# Side-chain replacements in a minibinder against a Brevibacillus ATP-binding cassette domain-containing protein

Target sequence: MIRLQGVSKLYGQRAILQNLQFHLGAGEFAFLQGRSGSGKSTLLKLLYRDIEDFSGQIEINGAPIRQIPKYELRRQMGIIFQSFELLERKTVMENVALAGEVMGKTWEQIEPEASRLLERVGLKGLKDCFPKQLSGGEQQRVAIVRALLNRPSLLLADEPTGNLDNETALDVMRLLKELHEEEQTAMLIVTHSDTLIEQFPAKTWVMENGQVREHE

Starting binder sequence: SEEELRREARDFVELFKSLADALPERPSDRQVRALGDVYEFLLRRYGDYIEPEDKREVRRQFEEVKRRSR

Co-folded model of the target and the binder:
């Protein structure tokens, strides 16, 4: 569970976030919608503690965020971005395994879960391929598997379909929704797209001018 | 395009930071090497497209990680 109570963030005199009230329940799927410059990126950076200077209170699973060791916080989270972030000289399996290697896991600990997830997302036959051999949708699925490898309680996705054509974007979003249900992972999907919101009914927060409200 | 490469670079910087922050206070040599693969790729592929402040921060973080290892 994520909870922000009265959270504000200033850069100099400019208020980027203004007295935010925001929450996401354990195992909940939600959108955070807003235009570029609305404060979405800043909110994400607070959640994964790239930014630590703020007023108000942020809780992760009921604990104040500043009381959680940063490495334990990060291990509870998977993060995916618009640009896939795959290492071109590593195979699909090697890109996925990177998440486990950074955590200090052995291959025997990594391979079974990586293979399970890759099969689940339709990439079983592509384990030894390199990113250049993949479509954009397939590359994003690799990034999703990497983000889920360590079984995080929370997935943060920043414009996860922004580089994809509309049909492929819908397929990736269906996959995320299915994985949310199967893995019981809380998911926050940050997007500016009205189309995604309209086609995937879910709890939606709308951010505008550094403020957020729940959309009806 | 150059705009797309700059966006890719920013996203890759964020990936690096996410992985670096997941390390324990005293990471092993294998963990440092895994992060190092990301670091070297980021600078080699996107070095000209990373904002100077981000490049300095990524270097600072990686040097700190190396100092913390056993």

All structures and binding outcomes here are computed predictions, not measurements.

## Variant 1

Problem. In the starting binder, our first working design, Ala22 hydrogen-bonds through its backbone to target Arg75, and Leu35 grazes target Val102. With p.Ala22Pro/p.Leu35Tyr, would the binder hold the target more firmly?

Solution. No, far less firmly, by prediction, so the working design stays. Tyr35 rests against Val102, but the Arg75 bond disappears, along with binder Asp21's salt bridge to target Arg74. Proline, which disrupts helices, may be responsible.

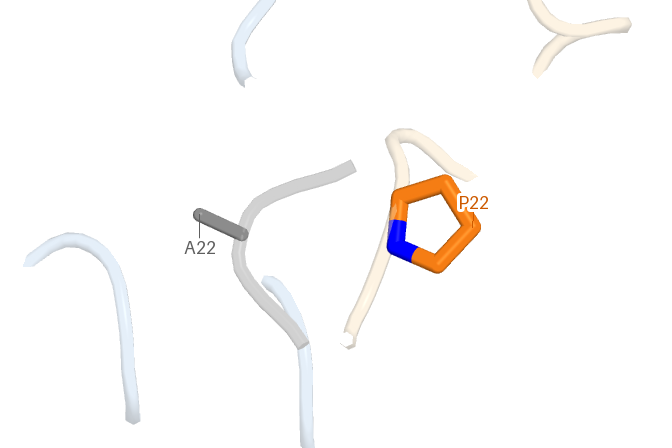
The p.Ala22Pro site, with the old binder overlaid on the new pose, old side chain gray and new orange; target residues, blue in close-ups, are too distant to draw. Dashes in these pictures mark polar contacts in a single prediction; a bond that most other predictions lack is treated as absent in the text.

## Variant 2

Problem. Binder Glu8 lies against target Ser83, Ser18 brushes target Arg74 and Ile79, and Arg30 brushes target Lys105. Suppose p.Glu8Tyr/p.Ser18Thr/p.Arg30Ser is introduced. What happens to binding?

Solution. Little change is predicted, and the variant is set aside. Tyr8 still meets Ser83, Thr18 nestles against target Tyr48, Arg74 and Ile79, and Ser30 makes no lasting contact. These positions seem to allow some variation.

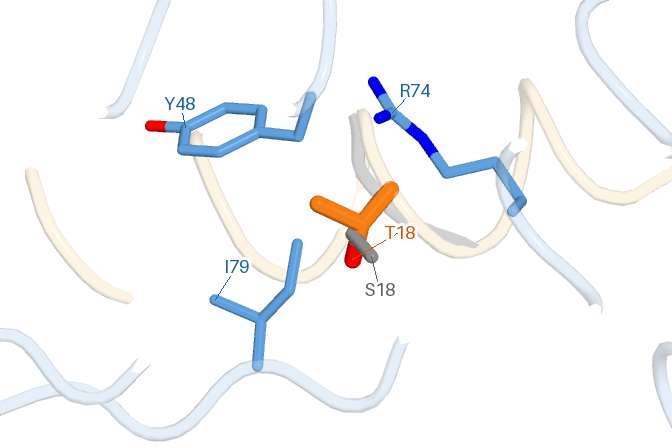
Replacement p.Ser18Thr beside target Tyr48, Arg74 and Ile79.

## Variant 3

Problem. Binder Leu15 contacts target Glu85 and Arg146, Lys17 forms a salt bridge with target Asp50, and Leu23 touches target Val102. Does p.Leu15Pro/p.Lys17Arg/p.Leu23Trp weaken or strengthen the grip?

Solution. It greatly weakens the predicted grip and is dropped. No reliable binding arrangement emerges, so there are no new contacts to interpret. A proline within the first helix is a plausible cause, though it is not tested alone.

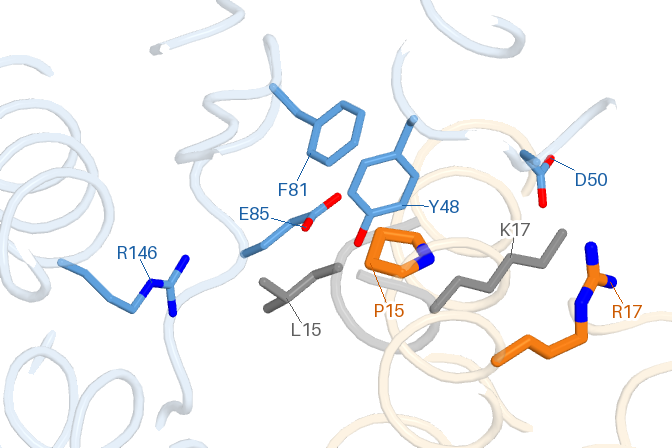
Replacements p.Leu15Pro/p.Lys17Arg with target Tyr48, Asp50, Phe81, Glu85 and Arg146.

## Variant 4

Problem. Binder Asp21 touches target Lys70 and pairs with Arg74's charge, while Pro24, in the loop, skims target Arg75. Does p.Asp21Trp/p.Pro24Ile bind less well than the working design?

Solution. No, about as well in the model, and the working design stands. Trp21 lies against target Arg49, Asp50 and Arg74 and forms a backbone-to-backbone hydrogen bond with Tyr71. These contacts may offset the lost salt bridge. Ile24 remains marginal.

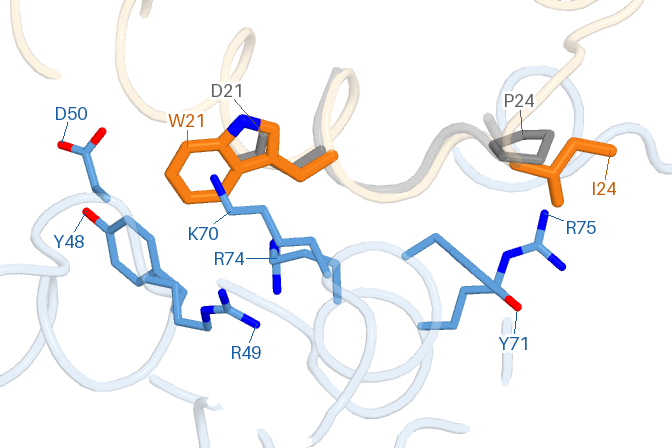
Replacements p.Asp21Trp/p.Pro24Ile near target Arg49, Asp50, Lys70, Tyr71, Arg74 and Arg75.

## Variant 5

Problem. Binder Glu8 meets target Ser83, Leu15 meets target Glu85 and Arg146, and Pro24 grazes target Arg75. True or false: p.Glu8Met/p.Leu15Ala/p.Pro24Leu costs some binding.

Solution. True, predicted binding falls, and nothing is kept. Met8 and Leu24 preserve the earlier contacts, but Ala15 touches target Phe84 instead of leucine's partners. Binder Asp11 and Phe12 also lose contacts. Alanine probably leaves space unfilled, and a new salt bridge from binder Arg44 to target Glu88 does not rescue the variant.

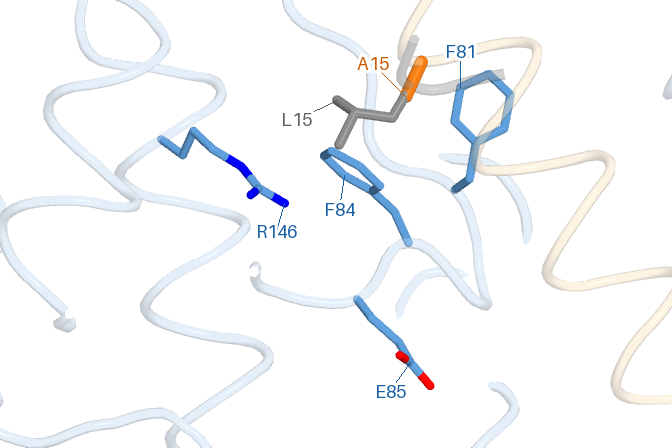
Replacement p.Leu15Ala with target Phe81, Phe84, Glu85 and Arg146.

## Variant 6

Problem. Binder Glu14 touches target Phe81 near the like-charged Asp50, and Asp21 pairs with target Arg74. Binder Gln31 hydrogen-bonds to the backbone of target Val102. Does p.Glu14Asp/p.Asp21Ser/p.Gln31Glu bind more tightly or more loosely?

Solution. More loosely, the prediction says, so it is discarded. Asp14 retains the charge conflict, Ser21 cannot form the salt bridge, and Glu31 bonds to target Gly104's backbone instead. Either lost interaction could contribute.

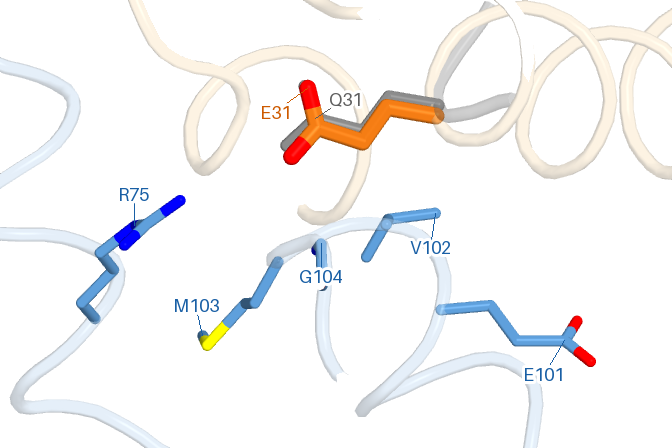
Replacement p.Gln31Glu beside target Glu101, Val102, Met103 and Gly104.

## Variant 7

Problem. On the binder's second helix, Asp37 forms a salt bridge with target Lys90, and Phe41 rests against target Leu87 and Glu88. Would p.Asp37Tyr/p.Phe41Trp give a firmer hold?

Solution. No, the modelled hold is much weaker, and the working design remains. Tyr37 touches Leu87 and Lys90 without the charge pairing, while Trp41 keeps phenylalanine's partners. Two enlarged neighbours may crowd this patch, but the contacts alone do not explain so large a drop.

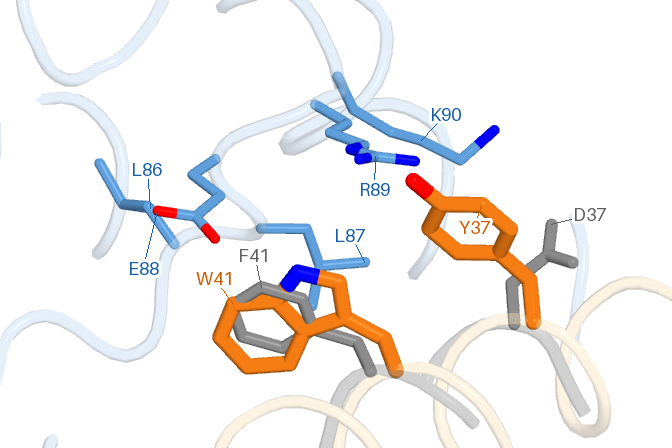
Replacements p.Asp37Tyr/p.Phe41Trp along target Leu86 to Lys90.

## Variant 8

Problem. Binder Ser18 lightly touches target Arg74 and Ile79, and Asp37 pairs with target Lys90. What becomes of binding if p.Ser18Val/p.Asp37Phe is introduced?

Solution. It is expected to change little, so neither replacement is adopted. Val18 fits against target Tyr48 and Ile79, and Phe37 leans on Lys90. Either the salt bridge is dispensable or the added nonpolar contact compensates. A ring at 37 can evidently be tolerated, casting some suspicion on Trp41 in variant 7.

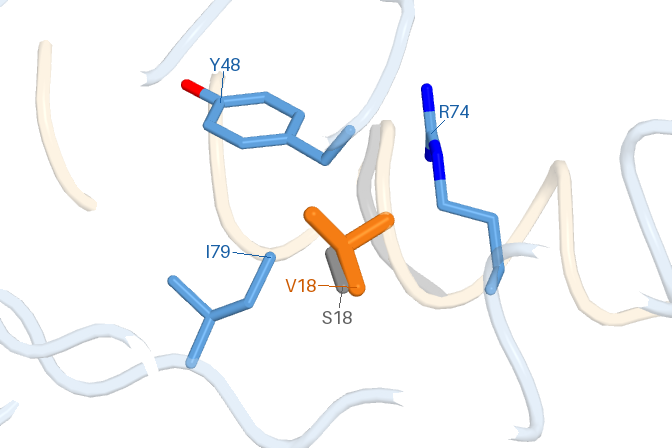
Replacement p.Ser18Val with target Tyr48, Arg74 and Ile79.

## Variant 9

Problem. Binder Arg7 skims target Gln82 and Ser83, Ala22's backbone bonds to target Arg75, and Gln31 bonds to target Val102's backbone. Is the grip weakened or strengthened by p.Arg7Ser/p.Ala22Val/p.Gln31Leu?

Solution. It is predicted to weaken sharply, and the variant is dropped. The model finds no trustworthy placement for the binder. Leucine's side chain cannot hydrogen-bond, and valine, branched next to the backbone, suits helices less than alanine, so either might be involved.

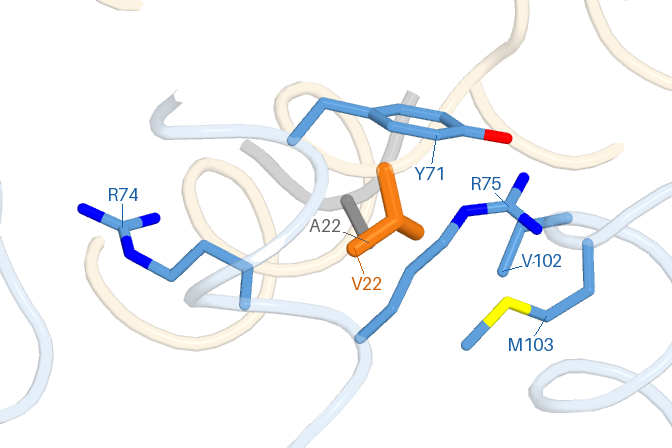
Replacement p.Ala22Val near target Tyr71, Arg74, Arg75, Val102 and Met103.

## Variant 10

Problem. Binder Glu14 touches target Phe81 and sits close to the negatively charged Asp50, while Arg44 has no consistent target contact. Does p.Glu14Gln/p.Arg44Gln bind less well than the working design?

Solution. No, it is predicted to bind better and becomes the working design. Gln14 keeps the Phe81 contact and hydrogen-bonds to Asp50, while Gln44 merely brushes target Arg89. Exchanging repulsion for a hydrogen bond is the likeliest explanation, although the two replacements are not separated.

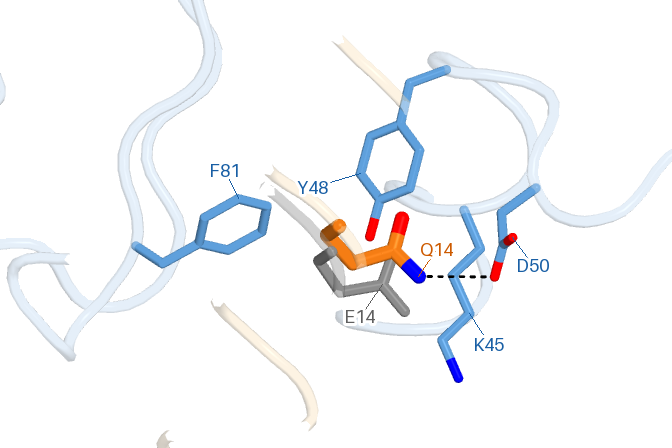
Replacement p.Glu14Gln with target Lys45, Tyr48, Asp50 and Phe81.

## Variant 11

Problem. Binder Ser18 grazes target Arg74 and Ile79, Arg30 now hydrogen-bonds to target Lys105's backbone, and Asp37 pairs with target Lys90. True or false: p.Ser18Gly/p.Arg30Tyr/p.Asp37Ala sacrifices some binding.

Solution. True, computed binding declines, so the variant 10 design stays. Gly18 and Ala37 make only faint contact, and Tyr30 finds no stable partner. Losing both polar interactions may hurt, and glycine may also loosen the first helix.

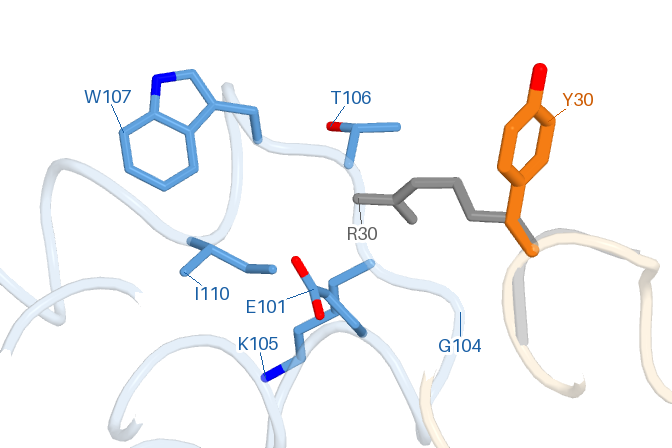
Replacement p.Arg30Tyr near target Glu101, Gly104, Lys105, Trp107 and Ile110.

## Variant 12

Problem. Binder Arg7 lies against target Gln82, Leu19 touches target Val102, and Arg30 bonds to target Lys105's backbone. Compared with the working design, is p.Arg7Phe/p.Leu19Phe/p.Arg30Tyr tighter or looser?

Solution. Tighter, by prediction, and all three replacements join the working design. Phe7 keeps the Gln82 contact, while Phe19 reaches target Leu98, Ala99 and Val102, probably filling that nonpolar patch better. Tyr30 lies against target Glu101 and Gly104 and bonds to Lys105's backbone. It lacks these contacts in variant 11, so its fit seems to depend on the rest of the binder. Binder Gln14 also gains a hydrogen bond to target Tyr48.

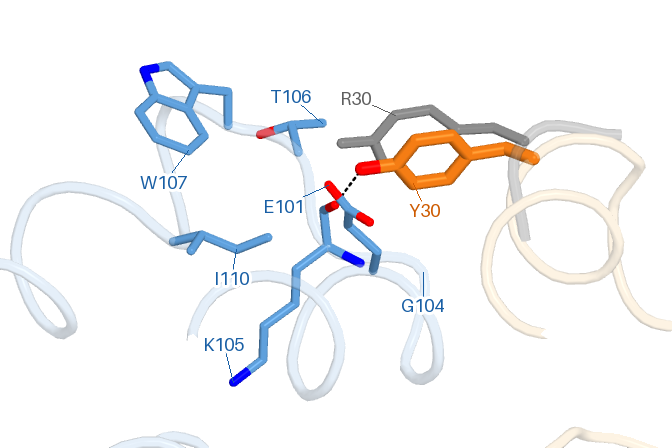
Replacement p.Arg30Tyr alongside target Glu101, Gly104, Lys105, Trp107 and Ile110.

## Variant 13

Problem. Binder Asp11 hydrogen-bonds to target Ser83 near the like-charged Glu85, Ala22's backbone bonds to target Arg75, and Asp37 pairs with target Lys90. Would the binder hold more firmly with p.Asp11Glu/p.Ala22Met/p.Asp37Ala?

Solution. No, the predicted hold is about the same, so variant 12 stays. Glu11 adds a bond to target Gln82's backbone but approaches another negative charge, Asp158. Met22 preserves the Arg75 bond and reaches target Arg74 and Met103, while Ala37 gives up the salt bridge. Gains and losses may cancel.

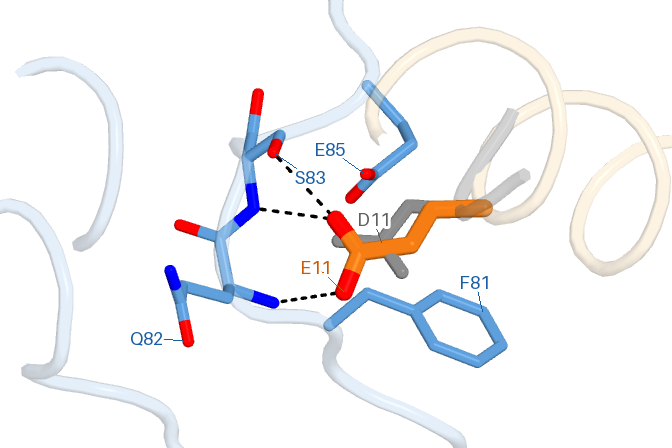
Replacement p.Asp11Glu beside target Phe81, Gln82, Ser83 and Glu85.

## Variant 14

Problem. Binder Leu15 contacts target Glu85 and Arg146, Gln31 bonds to target Val102's backbone, and Ala34 touches target Glu101. Suppose p.Leu15Ile/p.Gln31His/p.Ala34Tyr is made. How does binding respond?

Solution. It weakens greatly in the prediction, and the working design is unchanged. The binder sits differently, with Ile15 against target Glu101, His31 against Leu87 and Tyr34 against Val102. Tyrosine may not fit alanine's space, though any of the three could drive the shift.

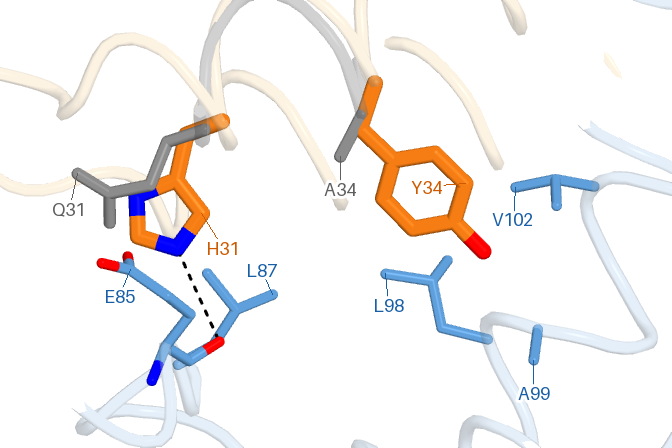
Replacements p.Gln31His/p.Ala34Tyr, with the old binder overlaid on the new pose, near target Glu85, Leu87, Leu98, Ala99 and Val102.

## Variant 15

Problem. Binder Phe12 spans target Glu85, Leu86 and Leu87, while Lys17 and Asp37 form salt bridges with target Asp50 and Lys90, respectively. Does p.Phe12His/p.Lys17Asn/p.Asp37Asn strengthen or weaken the grip?

Solution. It weakens the modelled grip and is not kept. His12 retains only Glu85, Asn17 makes a backbone hydrogen bond to target Arg74, and both salt bridges vanish. The more polar histidine probably suits the leucines poorly, and the lost charges may add to the cost.

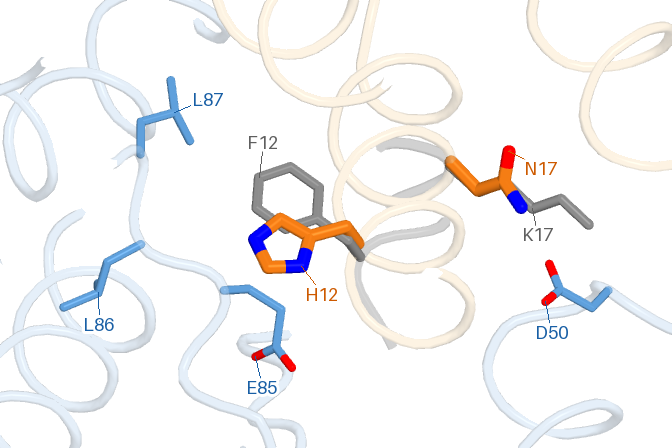
Replacements p.Phe12His/p.Lys17Asn with target Asp50, Glu85, Leu86 and Leu87.

## Variant 16

Problem. Binder Lys17 pairs with target Asp50, Ala22's backbone bonds to target Arg75, and Tyr30 bonds to target Lys105's backbone. Does p.Lys17Leu/p.Ala22Pro/p.Tyr30Phe bind less well than the working design?

Solution. Yes, far less well by prediction, so it is discarded. All three interactions disappear, as does binder Gln14's bond to target Tyr48. Phe30, lacking the hydroxyl, touches only target Glu101. Pro22 again accompanies a large loss, suggesting that it distorts this part of the helix.

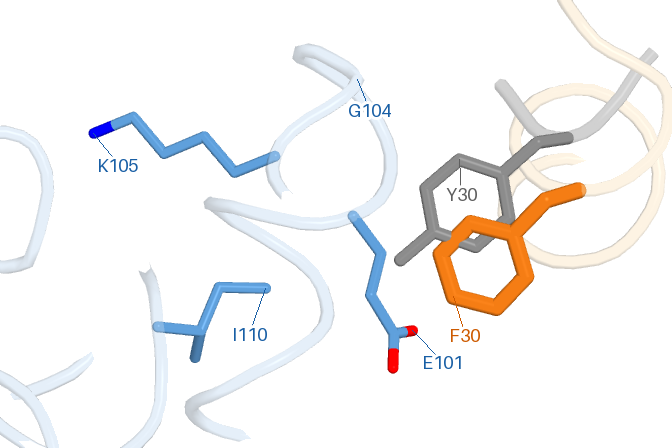
Replacement p.Tyr30Phe beside target Glu101, Gly104, Lys105 and Ile110.

## What this target wants from a binder

The best design overall is variant 12, carrying p.Arg7Phe/p.Glu14Gln/p.Leu19Phe/p.Arg30Tyr/p.Arg44Gln. It is predicted to bind better than the starting binder, with a confidently modelled interface.

Final binder sequence: SEEELRFEARDFVQLFKSFADALPERPSDYQVRALGDVYEFLLQRYGDYIEPEDKREVRRQFEEVKRRSR

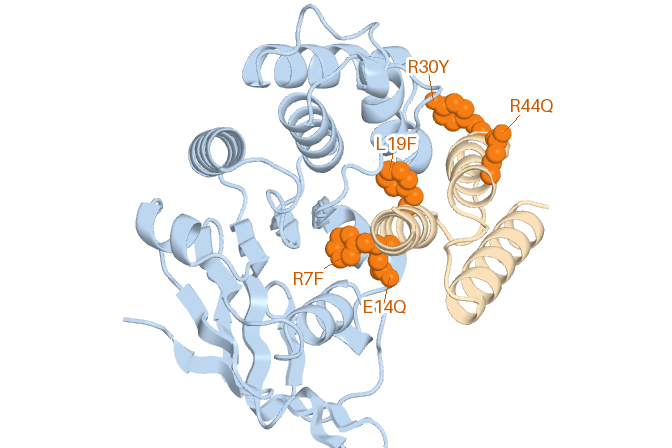
The whole final complex, with the target pale blue, the binder pale orange and side chains that differ from the start as orange spheres.

The predictions favor nonpolar binder side chains at the heart of the interface: Phe12 and Phe41 around target Leu87, Leu15 against Glu85 and Arg146, and Phe19 on the patch formed by Leu98, Ala99 and Val102.

Around these, they favor a neutral hydrogen-bonding glutamine at binder position 14, near target Tyr48 and Asp50, and a positive Lys17 facing Asp50. Binder Asp11 bonds to target Ser83, while Tyr30 and Gln31 engage the target backbone at Lys105 and Val102. Binder positions 8, 18, 21, 24 and 37 accept some alternatives, though without predicted gain.

The predictions argue against proline in the first helix, negative charge at 14, and disturbing Leu15 or Gln31. They also favor a small residue at 34, and alanine or methionine over proline or valine at 22. Because every variant combines replacements, each of these preferences remains an inference.